# Substitutions in a nanobody against a DUF6894 domain protein

How can a binder cover a greasy patch while satisfying the charged groups around it? That is the problem posed by this site on a DUF6894 domain-containing protein from Alphaproteobacteria. Hydrophobic side chains from a helix and neighboring strands gain from being buried, but the acidic residues nearby need new polar partners when they lose their water.

Target sequence: MAQYFLHVHNGTGFTRDEEGQDFADLTAARIGAIDGIRSILSEEVRSGALDLAGQVEVTDAAGHIALTLPFEEAVEIHRRSTTIEESL

Starting nanobody (VHH) sequence: EVQLLESGGGEVQPGGSLRLSCAASGSTFSTYIMSWYRQAPGKQREWVSTIFYSGFTQYAESVKGRFTISRDNAKNTLYLQMSSLRAEDTAVYYCARSKYGGFGRESDIDYWGQGTLVTVKP

Structure prediction before any mutation:
């Protein structure tokens, strides 16, 4: 078990995690961060917005950055068209 | 209105098993981070287990290998299967739901159940 802090950078600014969470390891912290990002984006979509410019910064108890997760990495965005489009 | 209703608590011999249930009304569990907490008399509430909406699970060290968190989305019910119970597992057990935009921290919990008492006899 290790304690990690999941800080959010997004369009409204920076939200520091002052509580922290215990995770089995950093892989578990990454999974938890992805779930949290998807929860944030889901709430934004209900309000008619989708801003993928944010990130979660995962730090240890000493404040060292262990992982940075862009919001874009938590989701896949698919666009489909009735017209075939290829980049040349 | 969201309500969380725990059941399945009771008295059990050391080494015994219980399954706790938490039924939700007014909400589905499948898109939320859900947790179990417990509080023994005179002690602070402590985290027991979390299930993420992706199905990933985590456990406190004190219960790892003995407790299993799960959910049944068709029944909108969260479970805690407890095995190899010990006297130190005696507590009131609470079902908890993390709010949207939360990460499953205790401060992110927006709904708590009333609790169900588990007593492990010495």
């Amino acid at each position: 078990m290790a304690q990690y802090f999941l800080h959010v950078h997004n369009g409204t600014g920076f939200t520091r995690d002052e509580e922290g969470q215990d995770f089995a390891d950093l892989t578990a912290a990454r999974i938890g961060a992805i779930d949290g990002i998807r929860s944030i984006l889901s709430e934004e979509v209900r309000s008619g917005a989708l801003d993928l410019a944010g990130q979660v910064e995962v730090t240890d108890a000493a404040g060292h950055i262990a992982l940075t997760l862009p919001f874009e990495e938590a989701v896949e965005i698919h666009r489909r068209s009735t017209t075939i489009e290829e980049s040349l | 209105e969201v309500q969380l209703l725990e059941s399945g608590g009771g008295e059990v011999q050391p080494g015994g098993s219980l399954r706790l249930s938490c039924a939700a009304s007014g909400s589905t569990f499948s898109t939320y981070i859900m947790s179990w907490y417990r509080q023994a008399p005179g002690k602070q509430r402590e985290w027991v287990s979390t299930i993420f909406y992706s199905g990933f699970t985590q456990y406190a060290e004190s219960v790892k290998g003995r407790f299993t968190i799960s959910r049944d989305n068709a029944k909108n019910t969260l479970y805690l299967q407890m095995s190899s119970l010990r006297a130190e597992d005696t507590a009131v057990y609470y079902c908890a739901r993390s709010k949207y935009g939360g990460f499953g921290r205790e401060s992110d919990i927006d709904y708590w159940g009333q609790g169900t008492l588990v007593t492990v006899k010495p």

Numbering is sequential along each chain and follows no antibody scheme. Nothing here is measured in the laboratory: structures and binding effects alike are computed predictions.

In the starting model, the binder's CDR2 lies against the target helix around D35. CDR3 reaches the hydrophobic patch and the target's acidic loop at D17 and E19, while framework residues W47 and E61 touch target M1. Each mutant is built on the working design, the best so far, and compared with it.

## G101Y

G101Y, in CDR3, is predicted to diminish binding sharply. Binder G101 hydrogen-bonds through its backbone to target S39, whereas the tyrosine mutant cannot be placed reliably on the target. Glycine allows close approaches and unusual backbone angles, so a bulky ring may crowd the helix or distort the loop.

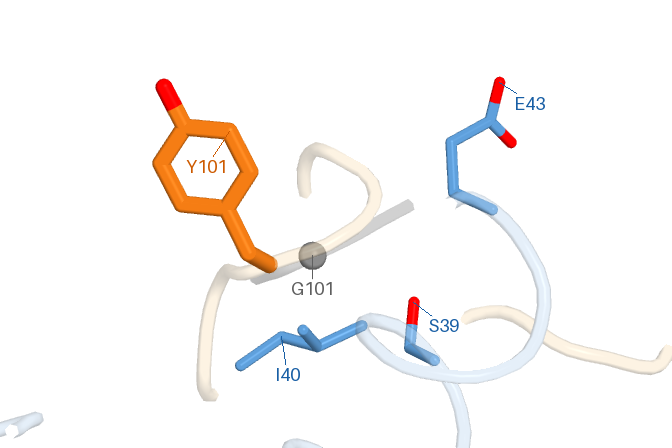
G101Y near target S39, I40 and E43, with the old side chain in gray, the new one in orange and target residues in blue. The close-ups each come from a single predicted structure, whose polar contacts are dashed; some don't hold up in repeat predictions, and the text doesn't count them.

## S54N

In CDR2, S54N is predicted to be harmful. The binder's serine hydrogen-bonds to target D35, and with asparagine the modelled complex becomes uncertain. Asparagine can also donate hydrogen bonds, which suggests that polarity alone is insufficient and that size matters here.

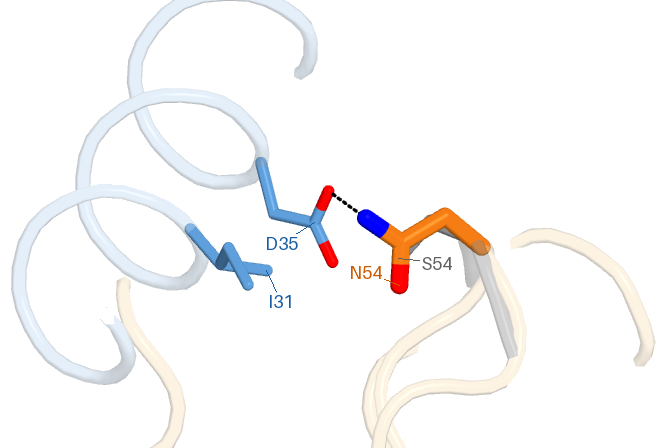
S54N beside target I31 and D35.

## R105H

The CDR3 substitution R105H is predicted to be very harmful. Binder R105 lies against target D17, E19 and Q21 and forms a salt bridge with D17. The mutant has no dependable binding geometry. Histidine is shorter and mostly uncharged at neutral pH, so it probably makes a poor partner for this acidic loop.

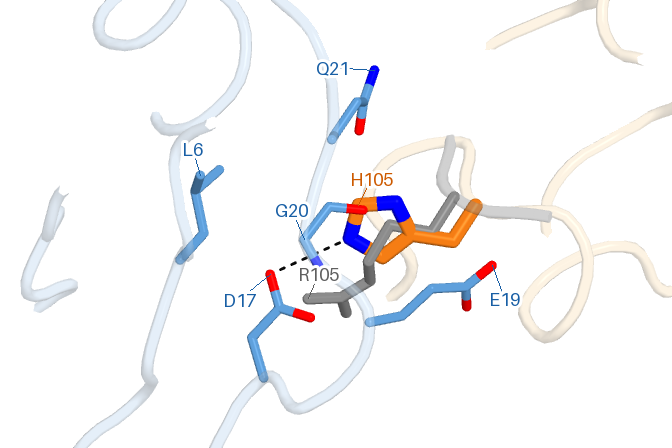
R105H with target L6, D17, E19 and Q21.

## S54V

S54V is predicted to diminish binding. Valine removes the binder hydroxyl that bonds to target D35, and the mutant's placement is unresolved. A branched, nonpolar side chain may fit badly so close to a carboxylate.

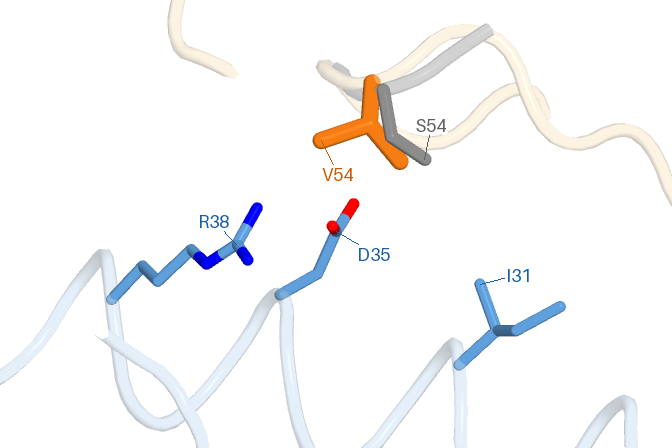
S54V near target I31, D35 and R38.

## R105Y

A large loss of binding is predicted for R105Y. Tyrosine cannot reproduce the salt bridge from binder R105 to target D17, and no convincing complex emerges. Bulk and a hydrogen-bond donor appear to be inadequate replacements for a flexible, positively charged side chain.

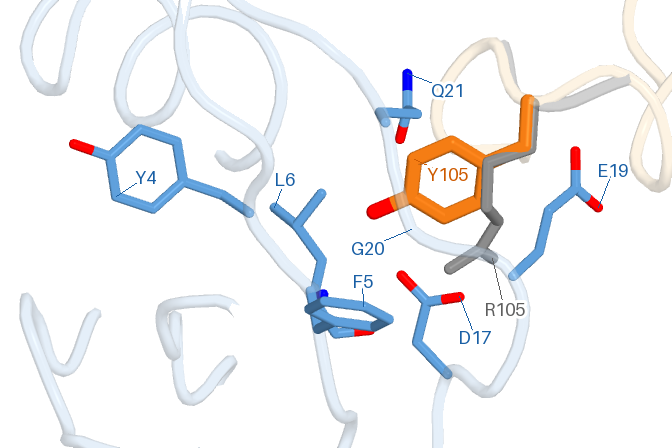
R105Y laid onto the earlier design's pose, near target L6, D17, E19 and Q21.

## F52Y

F52Y, in CDR2, is predicted to boost binding. Both the old and the new ring rest against target G32 and D35, so the contacts do not explain the gain. One possibility is that tyrosine keeps the flat packing over the helix glycine while its hydroxyl suits the partly polar surroundings. F52Y enters the working design.

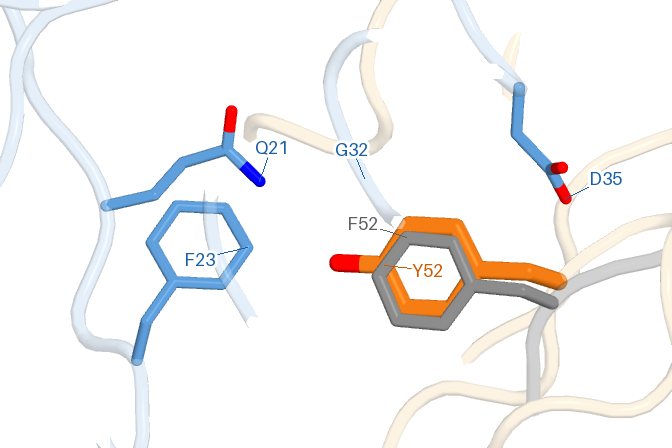
F52Y with target Q21, F23, G32 and D35.

## R105Y on the F52Y background

With Y52 in place, R105Y is again predicted to be very harmful. Here the binder's arginine hydrogen-bonds to the backbone of target L6, in addition to its D17 salt bridge and its packing along the loop. The tyrosine mutant still lacks a reliable fit, so the gain in CDR2 does not seem to make the arginine dispensable.

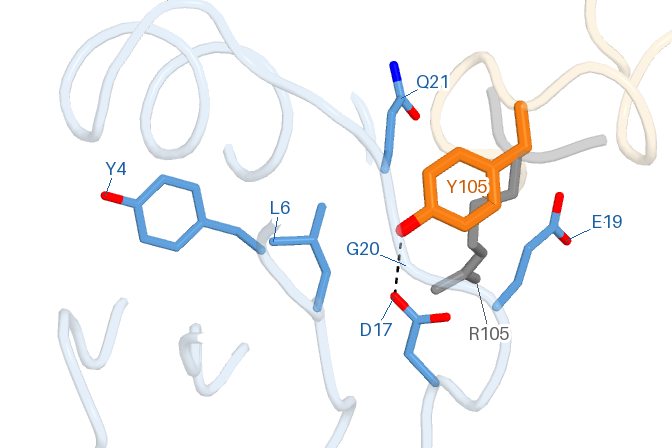
R105Y near target Y4, L6, D17, E19 and Q21.

## Y53K

Y53K, in CDR2, is predicted to diminish binding greatly. Lysine keeps the backbone hydrogen bond that tyrosine makes to target D35. Elsewhere, binder Y100 gains contact with target S42, and binder E61 loses contact with target M1. These shifts hardly account for so large an effect, though repulsion between the lysine and nearby target R38 may contribute.

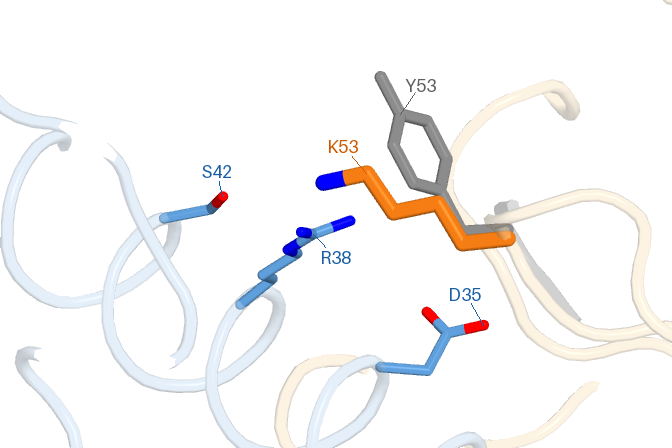
Y53K beside target D35, R38 and S42.

## F56M

The CDR2 substitution F56M is predicted to be harmless, leaving binding about the same. Methionine covers target A28 and I31 as phenylalanine does, suggesting that this spot needs hydrophobic contact more than it needs a ring. Binder Y52 gains a hydrogen bond to target Q21, while binder W47 and E61 part from target M1. With no net advantage, the working design keeps F56.

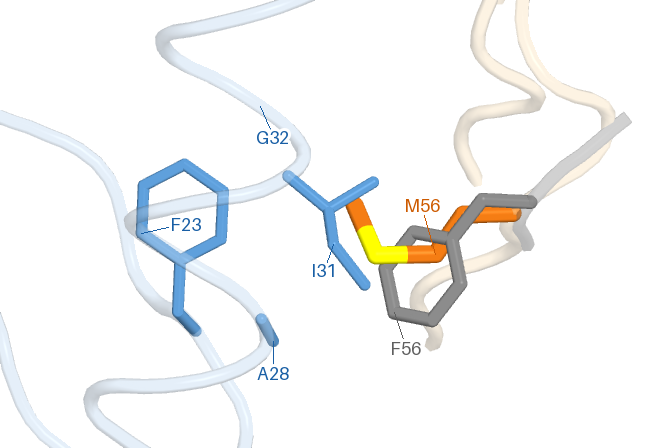
F56M with target F23, A28, I31 and G32.

## S107R

In CDR3, S107R is predicted to be severely harmful. Binder S107 hydrogen-bonds to target E19 through both backbone and side chain, whereas the mutant has no well-defined placement. Although arginine complements glutamate in charge, it is probably too long for a position already within a serine's reach of its partner.

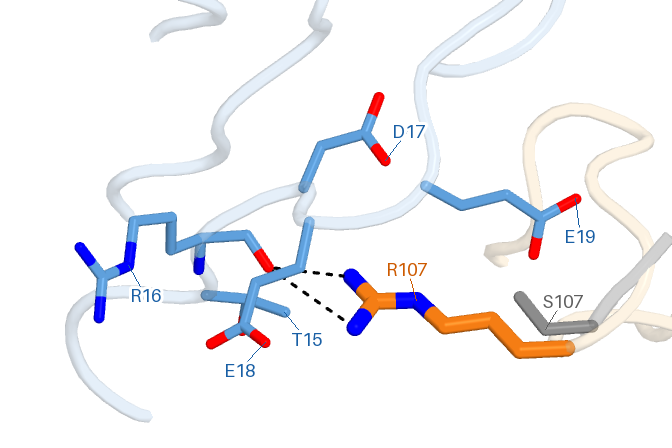
S107R beside the target stretch from T15 to E19.

## Q58L

Weaker binding is predicted for Q58L, in CDR2. Glutamine and leucine both lie against target F23, so the contacts leave the loss unexplained. In the starting model, binder Q58 also hydrogen-bonds to the backbone of target A24, a hint that this position may suit a polar tip.

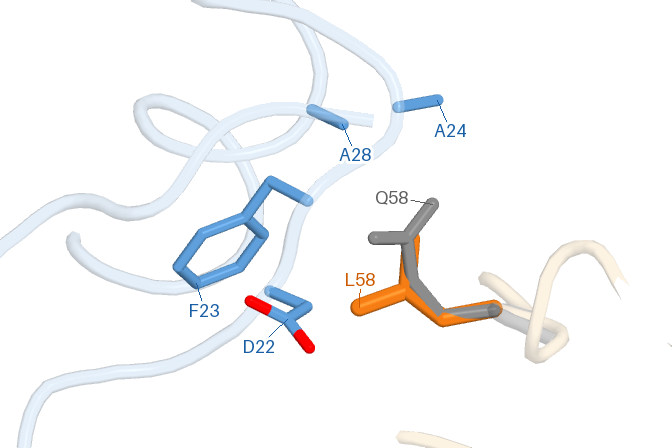
Q58L near target D22, F23, A24 and A28.

## F103Y

F103Y, in CDR3, is predicted to diminish binding steeply. Binder F103 nestles among target L6, V8, A33, G36, I40 and V56, and its backbone hydrogen-bonds to target Q21. Adding a hydroxyl leaves no trustworthy complex. The likely reason is that this hydrophobic pocket offers the extra group neither room nor a good hydrogen-bond partner.

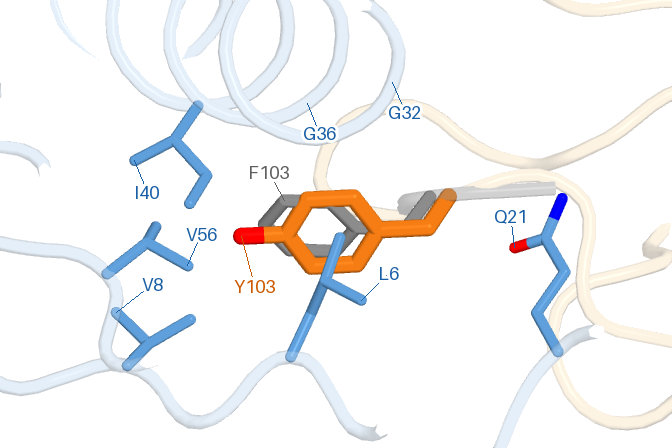
F103Y among target L6, V8, G36, I40 and V56.

## Y100S

The CDR3 substitution Y100S is predicted to be helpful. The binder's tyrosine leans on target E43, whereas serine only grazes S39 and E43. No new bond explains the gain, but removing the ring may relieve crowding or leave the glutamate better hydrated. The working design becomes F52Y+Y100S.

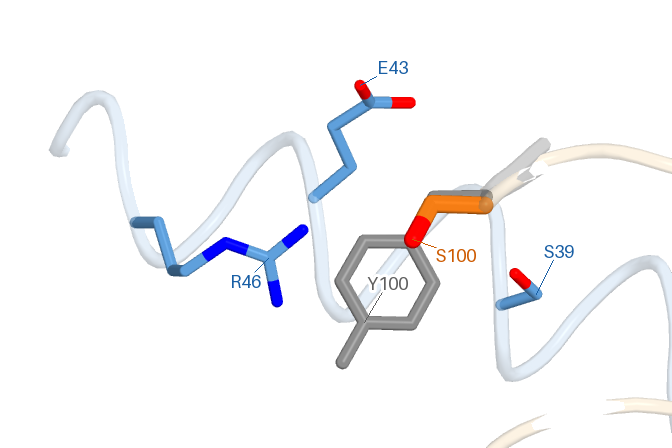
Y100S near target S39, E43 and R46.

## S54Y

S54Y is predicted to be harmful. The hydrogen bond from binder S54 to target D35 gives way to a hydrogen bond and packing with target R38, and neighboring binder Y53 loses its packing against D35 and R38. Like asparagine and valine, tyrosine is larger than serine and may disturb how CDR2 sits on the helix.

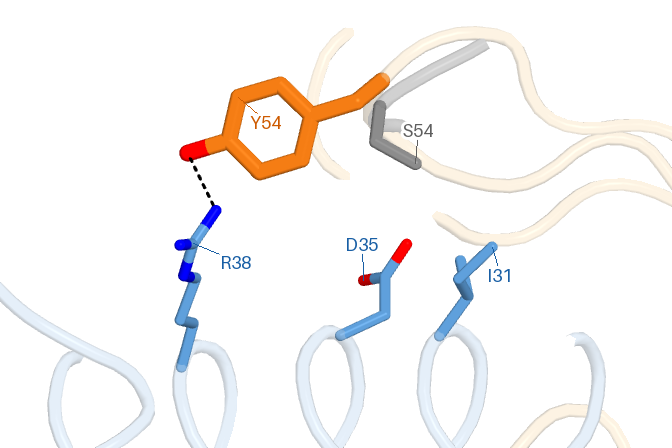
S54Y with target I31, D35 and R38.

## G101S

G101S is predicted to diminish binding. The backbone hydrogen bond to target S39 survives, but binder Y53 loses contact with target R38. Taken with the larger penalty for tyrosine, this suggests that even a small side chain interferes with the shape or approach of CDR3.

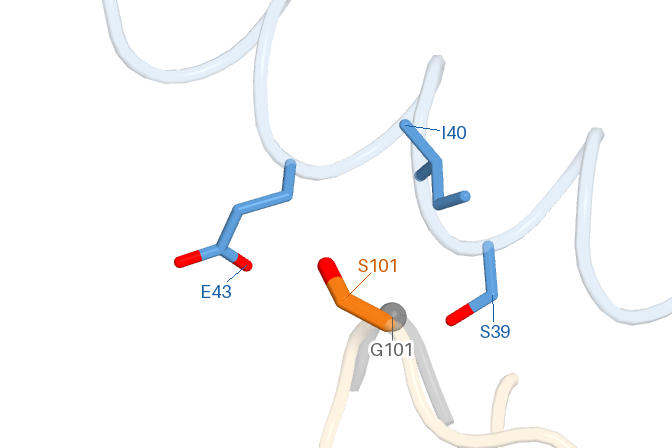
G101S beside target S39, I40 and E43.

## F103Y on the F52Y+Y100S background

On this background, F103Y is once more predicted to be very harmful. The binder's phenylalanine fills the same pocket and keeps its backbone bond to target Q21, while the mutant again cannot be positioned with confidence. The repetition supports the idea that the pocket itself disfavors the hydroxyl.

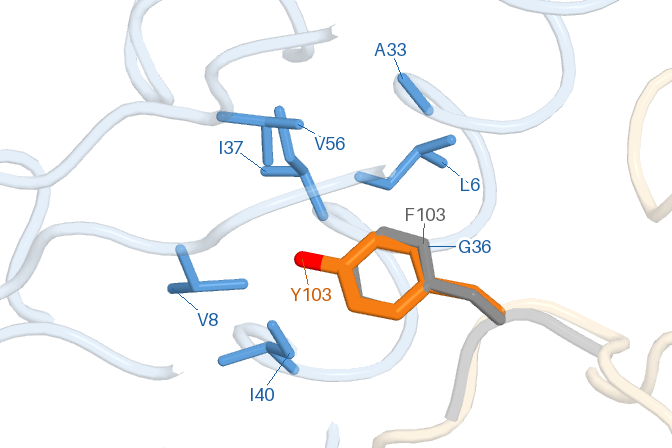
F103Y among target L6, V8, A33, G36, I37, I40 and V56.

## Y53S

Y53S is predicted to boost binding. Binder Y53 rests on target D35 and R38 and hydrogen-bonds to D35 through its backbone. Serine gives up the packing, keeps the backbone bond and adds a side-chain bond to D35. Binder I33, in CDR1, now touches D35 too, while binder S54 loses its side-chain bond to it. A small, neutral donor may let the loops settle more snugly around the aspartate. Y53S is kept.

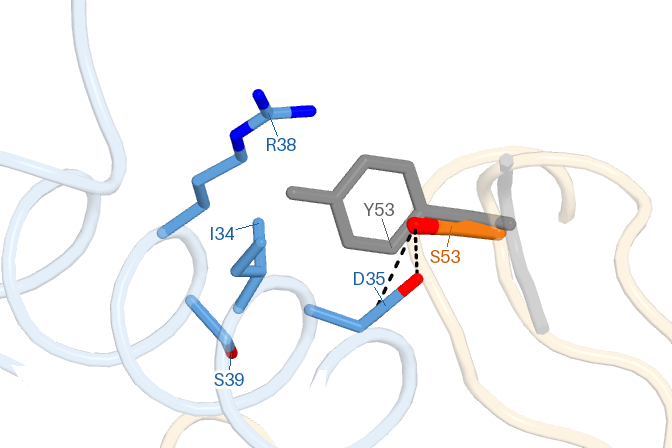
Y53S near target I34, D35, R38 and S39.

## The resulting design

The best design overall is F52Y+Y53S+Y100S. It is predicted to bind far better than the start, and its interface is modelled with confidence.

Final sequence: EVQLLESGGGEVQPGGSLRLSCAASGSTFSTYIMSWYRQAPGKQREWVSTIYSSGFTQYAESVKGRFTISRDNAKNTLYLQMSSLRAEDTAVYYCARSKSGGFGRESDIDYWGQGTLVTVKP

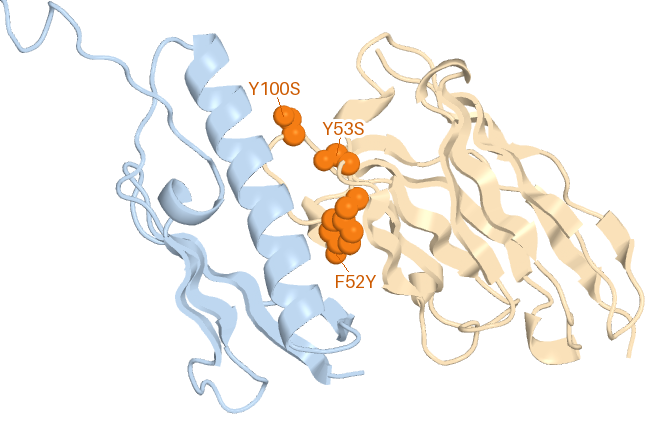
The whole final complex, with the target in pale blue, the binder in pale orange and the side chains of F52Y+Y53S+Y100S as orange spheres.

## What this target wants from a binder

In CDR3, the predictions favor phenylalanine at binder position 103 for the hydrophobic pocket and arginine at 105 to pair with target D17. They also favor serine at 107 to hydrogen-bond with target E19, and glycine at 101 beside target S39. These positions appear to carry much of the interface. At binder position 100, serine is preferred to tyrosine despite making less contact.

In CDR2, the predictions favor surrounding target D35 with tyrosine at binder position 52 and small, neutral hydrogen-bond donors at 53 and 54. In the final model both serines bond to D35 through their backbones, and S53 also uses its hydroxyl. Binder position 56 accepts either phenylalanine or methionine against target A28 and I31, while 58 does better with glutamine than with leucine.

The predictions argue against giving the binder a hydroxyl at 103, a neutral ring at 105, a side chain at 101, a larger residue at 54, or a long, positively charged one at 53 or 107. The same chemistry can thus have opposite effects across this site: a ring hydroxyl is predicted to help beside the aspartate and to harm within the pocket, and arginine suits the acidic loop only where its length seems to fit.